The target is a polymer-forming cytoskeletal protein from the Patescibacteria group.

Target sequence, possibly a single domain: MFTKDEKNSSESETIIGPSVQVEGNFNGEGNIIVEGQVSGSLKTKGDLRIGTNAKIKADIEARNIFNAGEIRGSTVIAKDKIELTKTAKVNSNVKASVISIEAGAIINGKVNMSQEAAEESQPLELQDKKEKNNRK

Starting binder: SKRIILRPVREDGILKIRIRVKDDDKEKEIEIESPDPNESSELPDGVYQIAKNVVIILKGGEMYLKARLN

All structures are computed, and their effects on binding are predictions that no experiment has tested.

## Variant 1

The binder takes valine in place of Arg18, tryptophan in place of Leu65 and threonine in place of Ala67. Arg18 grazes target Leu124. In the binder's sixth strand, Leu65 rests against target Ile107 and Val111, and the backbones of Leu65 and Ala67 hydrogen-bond to target Gly109 and Ile107, respectively.

Predicted binding is much weaker, and no reliable complex emerges. Tryptophan may be too bulky for the leucine's site, though its effect is not isolated.

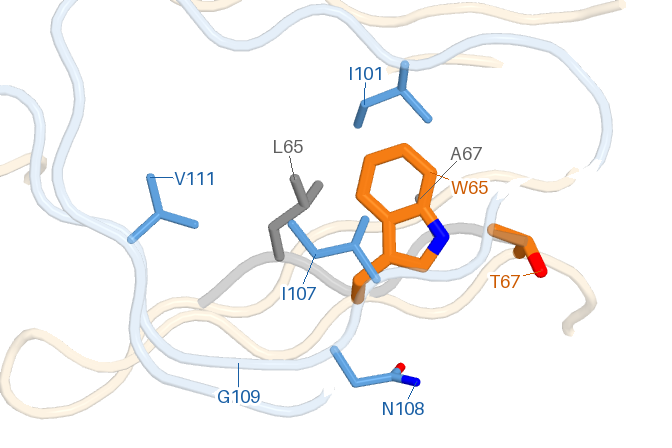
Tryptophan in place of Leu65 and threonine in place of Ala67 near target Ile107 and Val111, with old side chains gray, new ones orange and target residues blue. Only one of the repeated predictions is pictured each time, with dashes for its possible hydrogen bonds; the text goes by what most predictions agree on, which may be fewer bonds.

## Variant 2

The replacements are tyrosine in place of Met63, aspartate in place of Tyr64, isoleucine in place of Leu69 and threonine in place of Asn70. Met63 pairs with target Val111, Tyr64 covers target Gly109 and Lys110, and Leu69 lies over target Ile101 through Ala103. Asn70 makes only glancing contact.

The result is a large predicted loss, with no dependable placement of the binder. Altering three packing side chains together plausibly spoils the sixth strand's fit.

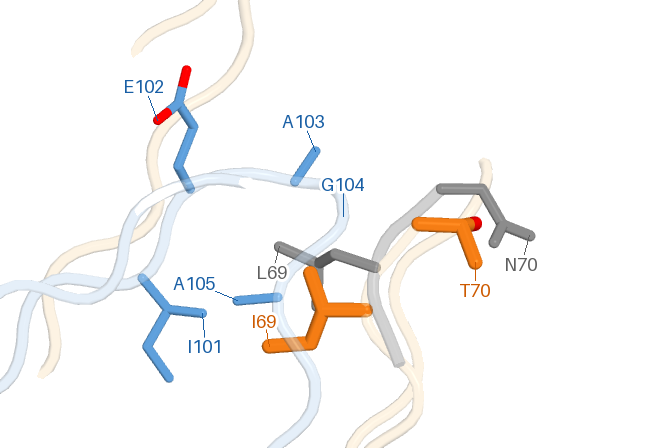
Isoleucine in place of Leu69 and threonine in place of Asn70, beside target Ile101 through Ala105.

## Variant 3

This variant has histidine in place of Ile5, lysine in place of Arg10 and tyrosine in place of Glu62. Ile5 and Arg10 only brush the target, while Glu62 forms a salt bridge with target Lys110.

The set is expected to hurt badly. The bound arrangement is uncertain, so the loss of Glu62 is only a candidate cause.

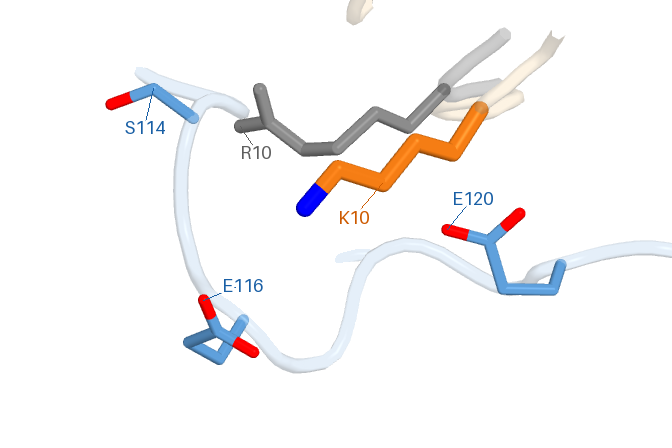
Lysine in place of Arg10, with target Ser114, Glu116 and Glu120.

## Variant 4

Here the binder carries valine in place of Leu6, phenylalanine in place of Leu15, glutamate in place of Met63 and histidine in place of Tyr64. On the target, Leu6 contacts Ile99 and Met113, Leu15 meets Ser114, and Met63 and Tyr64 span Gly109 through Val111.

Predicted binding is far weaker, without a trustworthy complex. Shortening Leu6 and putting a charge beside target Val111 could both erode hydrophobic packing.

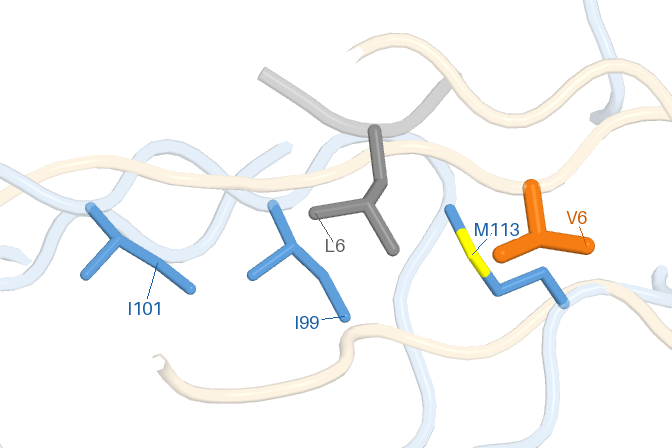
Valine in place of Leu6, near target Ile99, Ile101 and Met113.

## Variant 5

The changes are valine in place of Ile17, glutamate in place of Arg18, tyrosine in place of Glu62 and asparagine in place of Arg68. In that order, the old residues touch target Met113, Leu124 (faintly), Lys110 and Ile106.

A large predicted loss follows, and the binder's position is unresolved. Shorter side chains at 17 and 68 may leave nonpolar target surface uncovered, but Glu62 is also gone.

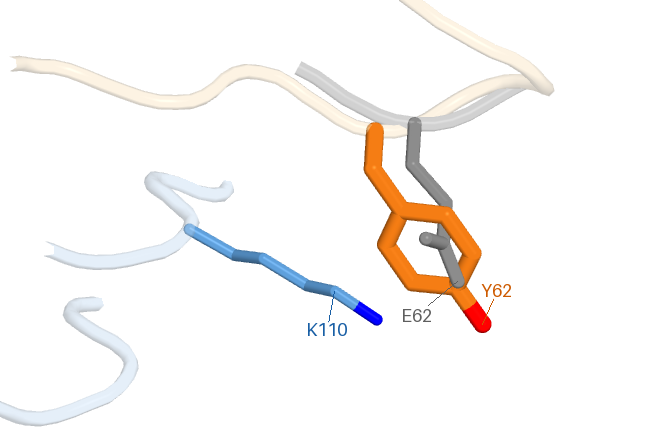
Tyrosine in place of Glu62, beside target Lys110.

## Variant 6

Three neighbors change: glutamine in place of Glu62, leucine in place of Met63 and arginine in place of Tyr64. The original residues line target Gly109 through Val111.

This is expected to hurt greatly, and it yields no reliable structure. Removing an acid while adding a base may make the stretch too positive for target Lys110.

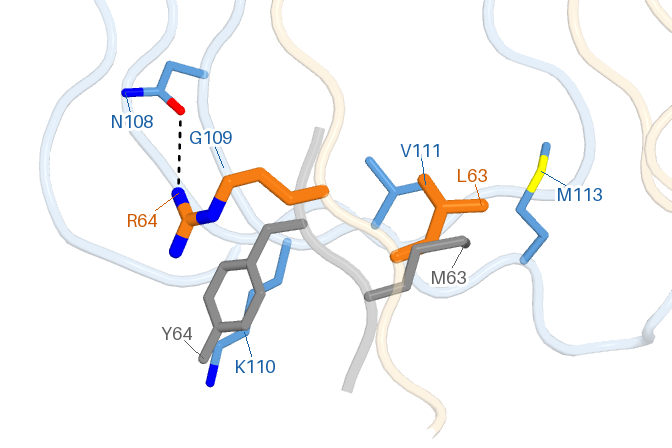
Leucine in place of Met63 and arginine in place of Tyr64, near target Gly109, Lys110 and Val111.

## Variant 7

The only replacement is arginine in place of Glu62, the salt-bridge partner of target Lys110.

Predicted binding is much weaker, with no well-defined complex. This position alone can therefore upset the prediction, probably because arginine and the target lysine repel each other.

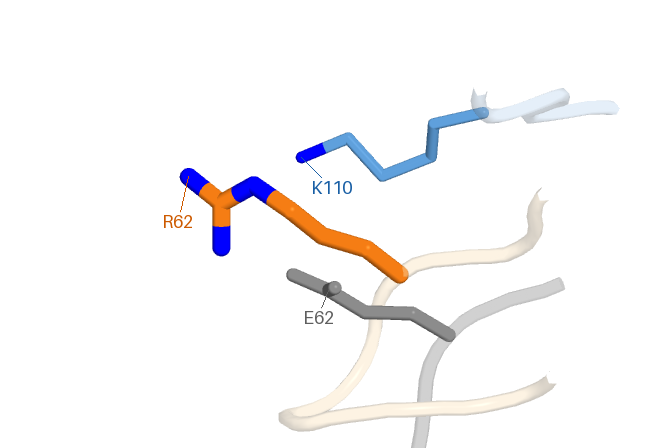
Arginine in place of Glu62, beside target Lys110.

## Variant 8

The binder receives asparagine in place of Asp12, glutamate in place of Ala51 and asparagine in place of Lys66. Asp12 and Ala51 have no persistent target contact, and Lys66 skims target Ile107 and Asn108.

The outcome is a large predicted gain, and this variant becomes the parent sequence. Asn66 lightly touches target Ile107 through Gly109, while the other two stay out of contact. Binder Arg7 gains a salt bridge to target Glu120, and Glu62 loses its bridge to target Lys110. These contacts do not clearly explain so large a change.

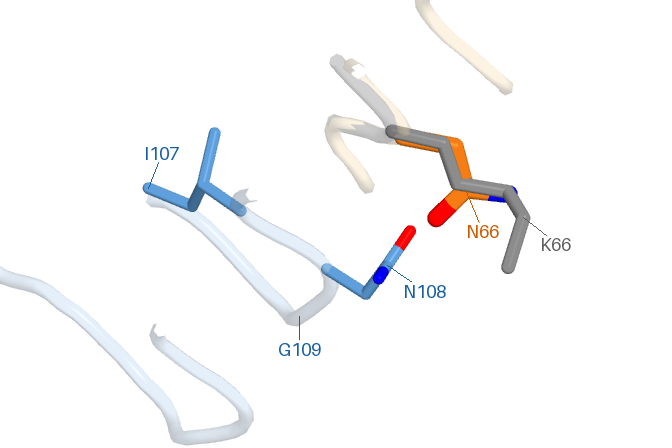
Asparagine in place of Lys66, with target Ile107, Asn108 and Gly109.

## Variant 9

This variant puts phenylalanine in place of Leu6, serine in place of Ala67 and asparagine in place of Arg68. Their target partners are Ile99, Ile107 and Ile106, respectively.

Against the parent sequence, predicted binding is far weaker. Phe6 additionally reaches target Ile101 and Met113, and Ser67 and Asn68 keep their partners. However, binder Leu69 loses its packing against target Glu102 and its backbone bond to target Ala105, suggesting that the end of the strand loosens.

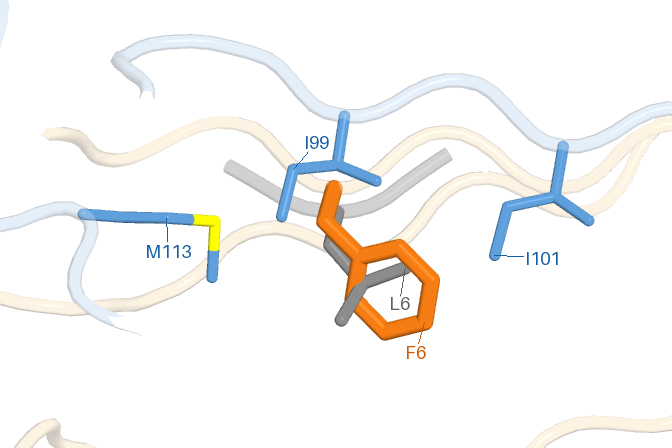
Phenylalanine in place of Leu6, near target Ile99, Ile101 and Met113.

## Variant 10

The replacements are glutamate in place of Arg3, tyrosine in place of Ile14, threonine in place of Tyr64 and valine in place of Asn70. Arg3 hydrogen-bonds to target Ser100 and forms a salt bridge with target Glu102, while Tyr64 leans on target Lys110. The other two make little or no contact.

Together they bring a large predicted loss. Glu3 keeps the hydrogen bond but leaves target Glu102, and Thr64 only grazes the target. Charge repulsion and the missing aromatic ring may both contribute.

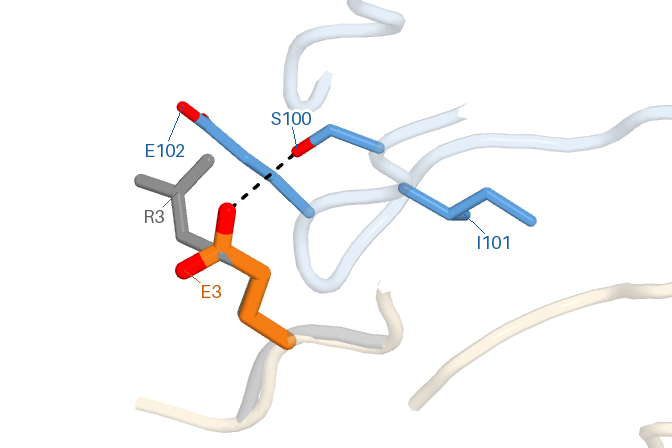
Glutamate in place of Arg3, with target Ser100, Ile101 and Glu102.

## Variant 11

The binder has isoleucine in place of Arg3, proline in place of Arg7, phenylalanine in place of Tyr64 and methionine in place of Leu65. On the target, Arg3 engages Ser100 and Glu102, Arg7 meets Val98 and Glu120, Tyr64 touches Lys110, and Leu65 covers Ile107 and Val111.

The combination is expected to hurt severely. The binder shifts, and backbone bonds from its residues 2, 4 and 6 pass to residues 1, 3 and 5. Met65 trades target Val111 for Ile101. Proline, lacking a backbone NH, may drive the first strand's slip in register.

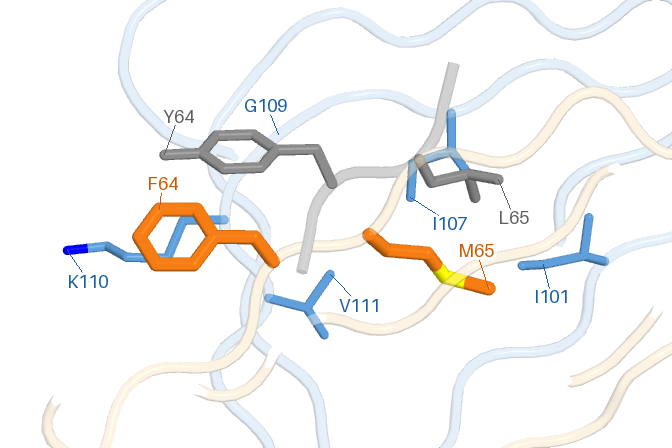
Methionine in place of Leu65 and phenylalanine in place of Tyr64, near target Ile101, Ile107 and Lys110.

## Variant 12

The single change is methionine in place of Ser34, a binder loop residue with no lasting target contact.

It is expected to help and joins the parent sequence. Met34 settles against target Met113, probably because its long, flexible side chain reaches nonpolar surface that serine cannot. Binder Arg7 loses its bridge to target Glu120, which thus appears dispensable.

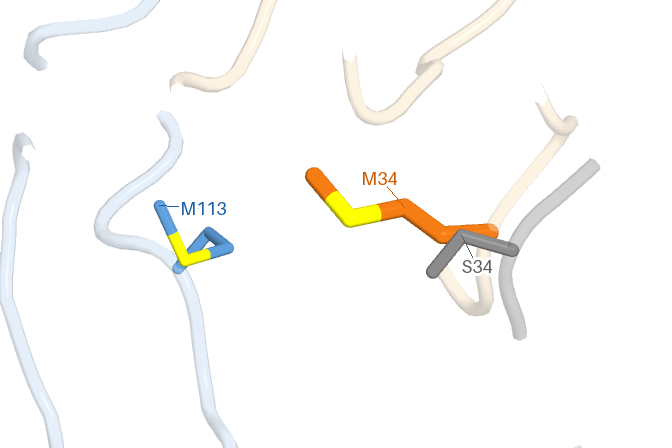
Methionine in place of Ser34, beside target Met113.

## Variant 13

This variant carries valine in place of Arg7, lysine in place of Glu62, glutamate in place of Tyr64 and histidine in place of Asn66. Arg7 contacts target Val98, Glu62 and Tyr64 contact target Lys110, and Asn66 brushes target Asn108 and its neighbors.

Predicted binding is much weaker. Val7 and Glu64 retain their partners and His66 hydrogen-bonds to target Asn108, but Lys62 loses contact. As with arginine there, repulsion from target Lys110 is a plausible contributor.

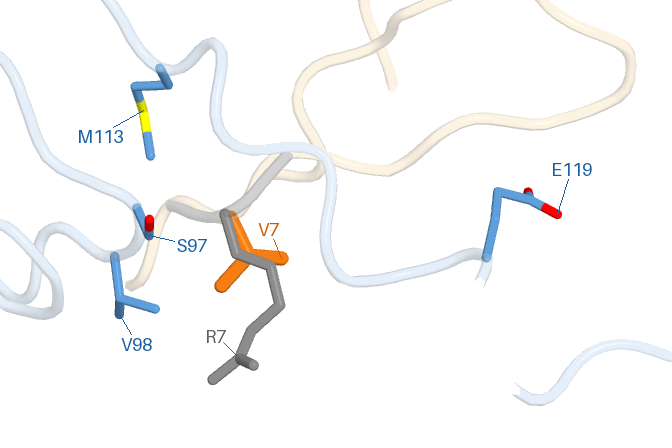
Valine in place of Arg7, with target Ser97, Val98 and Met113.

## Variant 14

The changes are leucine in place of Arg7, leucine in place of Ile17, proline in place of Glu42 and phenylalanine in place of Val55. Arg7 lies against target Val98 and Ile17 against target Met113. The others have no stable target contact.

The set gives a predicted gain, and all four enter the parent sequence. Leu17 still meets target Met113, Leu7 touches only lightly, and Pro42 and Phe55 remain off the interface. The contacts offer no explanation, though a steadier binder fold is possible.

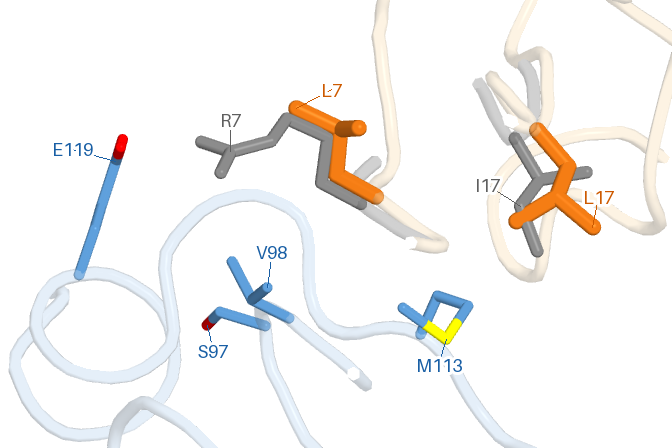
Leucine in place of both Arg7 and Ile17, near target Val98 and Met113.

## Variant 15

The binder takes just proline in place of Glu62, which rests against target Lys110.

A large predicted loss results. Pro62 still touches the lysine, but binder Leu6 no longer packs against target Ile99. Proline may distort the strand, and it also removes a negative charge near the lysine.

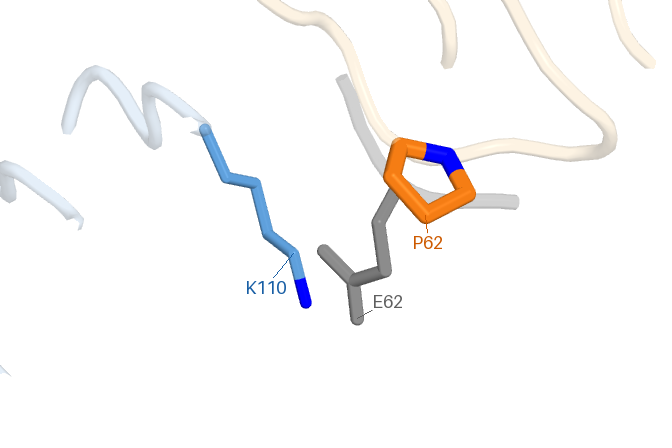
Proline in place of Glu62, beside target Lys110.

## Variant 16

The replacements are methionine in place of Arg3, phenylalanine in place of Leu65, and aspartate in place of both Asn66 and Leu69. In the parent sequence, Arg3 and Asn66 hydrogen-bond to target Ser100 and Asn108, respectively. Leu65 covers target Ile107 and Val111, and Leu69 covers target Ile101 through Ala103.

Predicted binding is far weaker, and the complex is poorly defined. Aspartate at 69 seems ill suited to target Ile101 and Glu102, and phenylalanine may crowd its site.

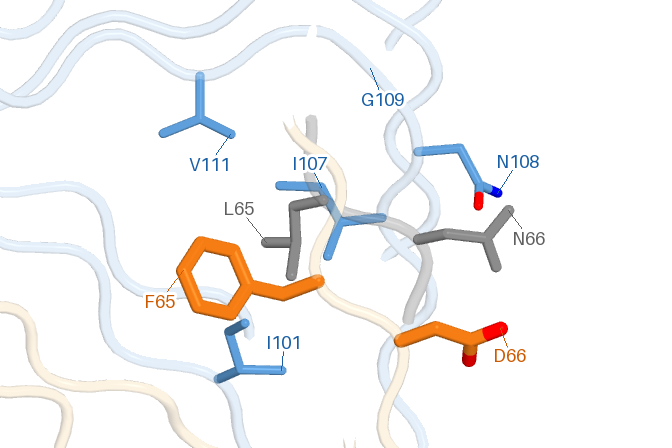
Phenylalanine in place of Leu65 and aspartate in place of Asn66, near target Ile107, Asn108 and Val111.

## Variant 17

This variant has threonine in place of Arg10, leucine in place of Met34 and arginine in place of Leu65. Arg10 skims target Gln115, Met34 meets target Met113, and Leu65 sits against target Ile107 and Val111.

These are expected to hurt greatly, and no dependable placement is found. A charge in the leucine's hydrophobic site is a likely cause, although it is not tested alone.

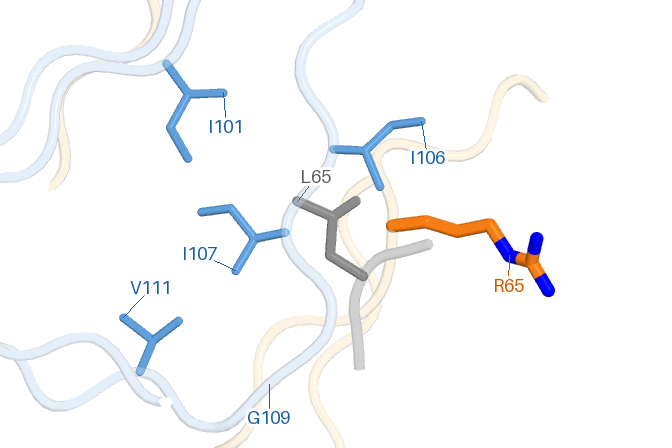
Arginine in place of Leu65, near target Ile101, Ile107 and Val111.

## What the predictions favor

The best design is variant 14, which also carries the replacements from variants 8 and 12. Its modeled interface is confident, and its predicted binding is much stronger than the starting binder's.

Final sequence: SKRIILLPVRENGILKLRIRVKDDDKEKEIEIEMPDPNESSPLPDGVYQIEKNVFIILKGGEMYLNARLN

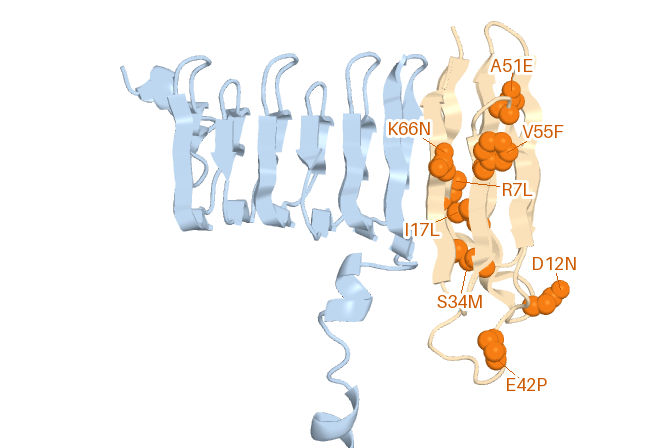
The whole final complex, with the target pale blue, the binder pale orange and side chains that differ from the start as orange spheres.

The predictions favor two binder strands that pair with the target's backbone. Binder Lys2, Ile4 and Leu6 bond to target Ala103, Ile101 and Ile99, while Met63, Leu65, Ala67 and Leu69 run from target Val111 to Gly104. Medium-sized nonpolar side chains at binder positions 6, 63, 65 and 69 cover the hydrophobic surface. Leu17 and Met34 meet target Met113, and Met34 is the only replacement with a predicted gain on its own.

Near target Lys110, the predictions favor glutamate at 62, even without a persistent salt bridge, and tyrosine at 64. The best design also has Arg3 and Asn66 hydrogen-bonding to target Ser100 and Asn108, and Arg68 against target Ile106.

Arginine and proline at binder position 62 are each disfavored alone. Less directly, the combined variants argue against charges at 63, 65 or 69, aromatic bulk at 65, and proline in the first strand.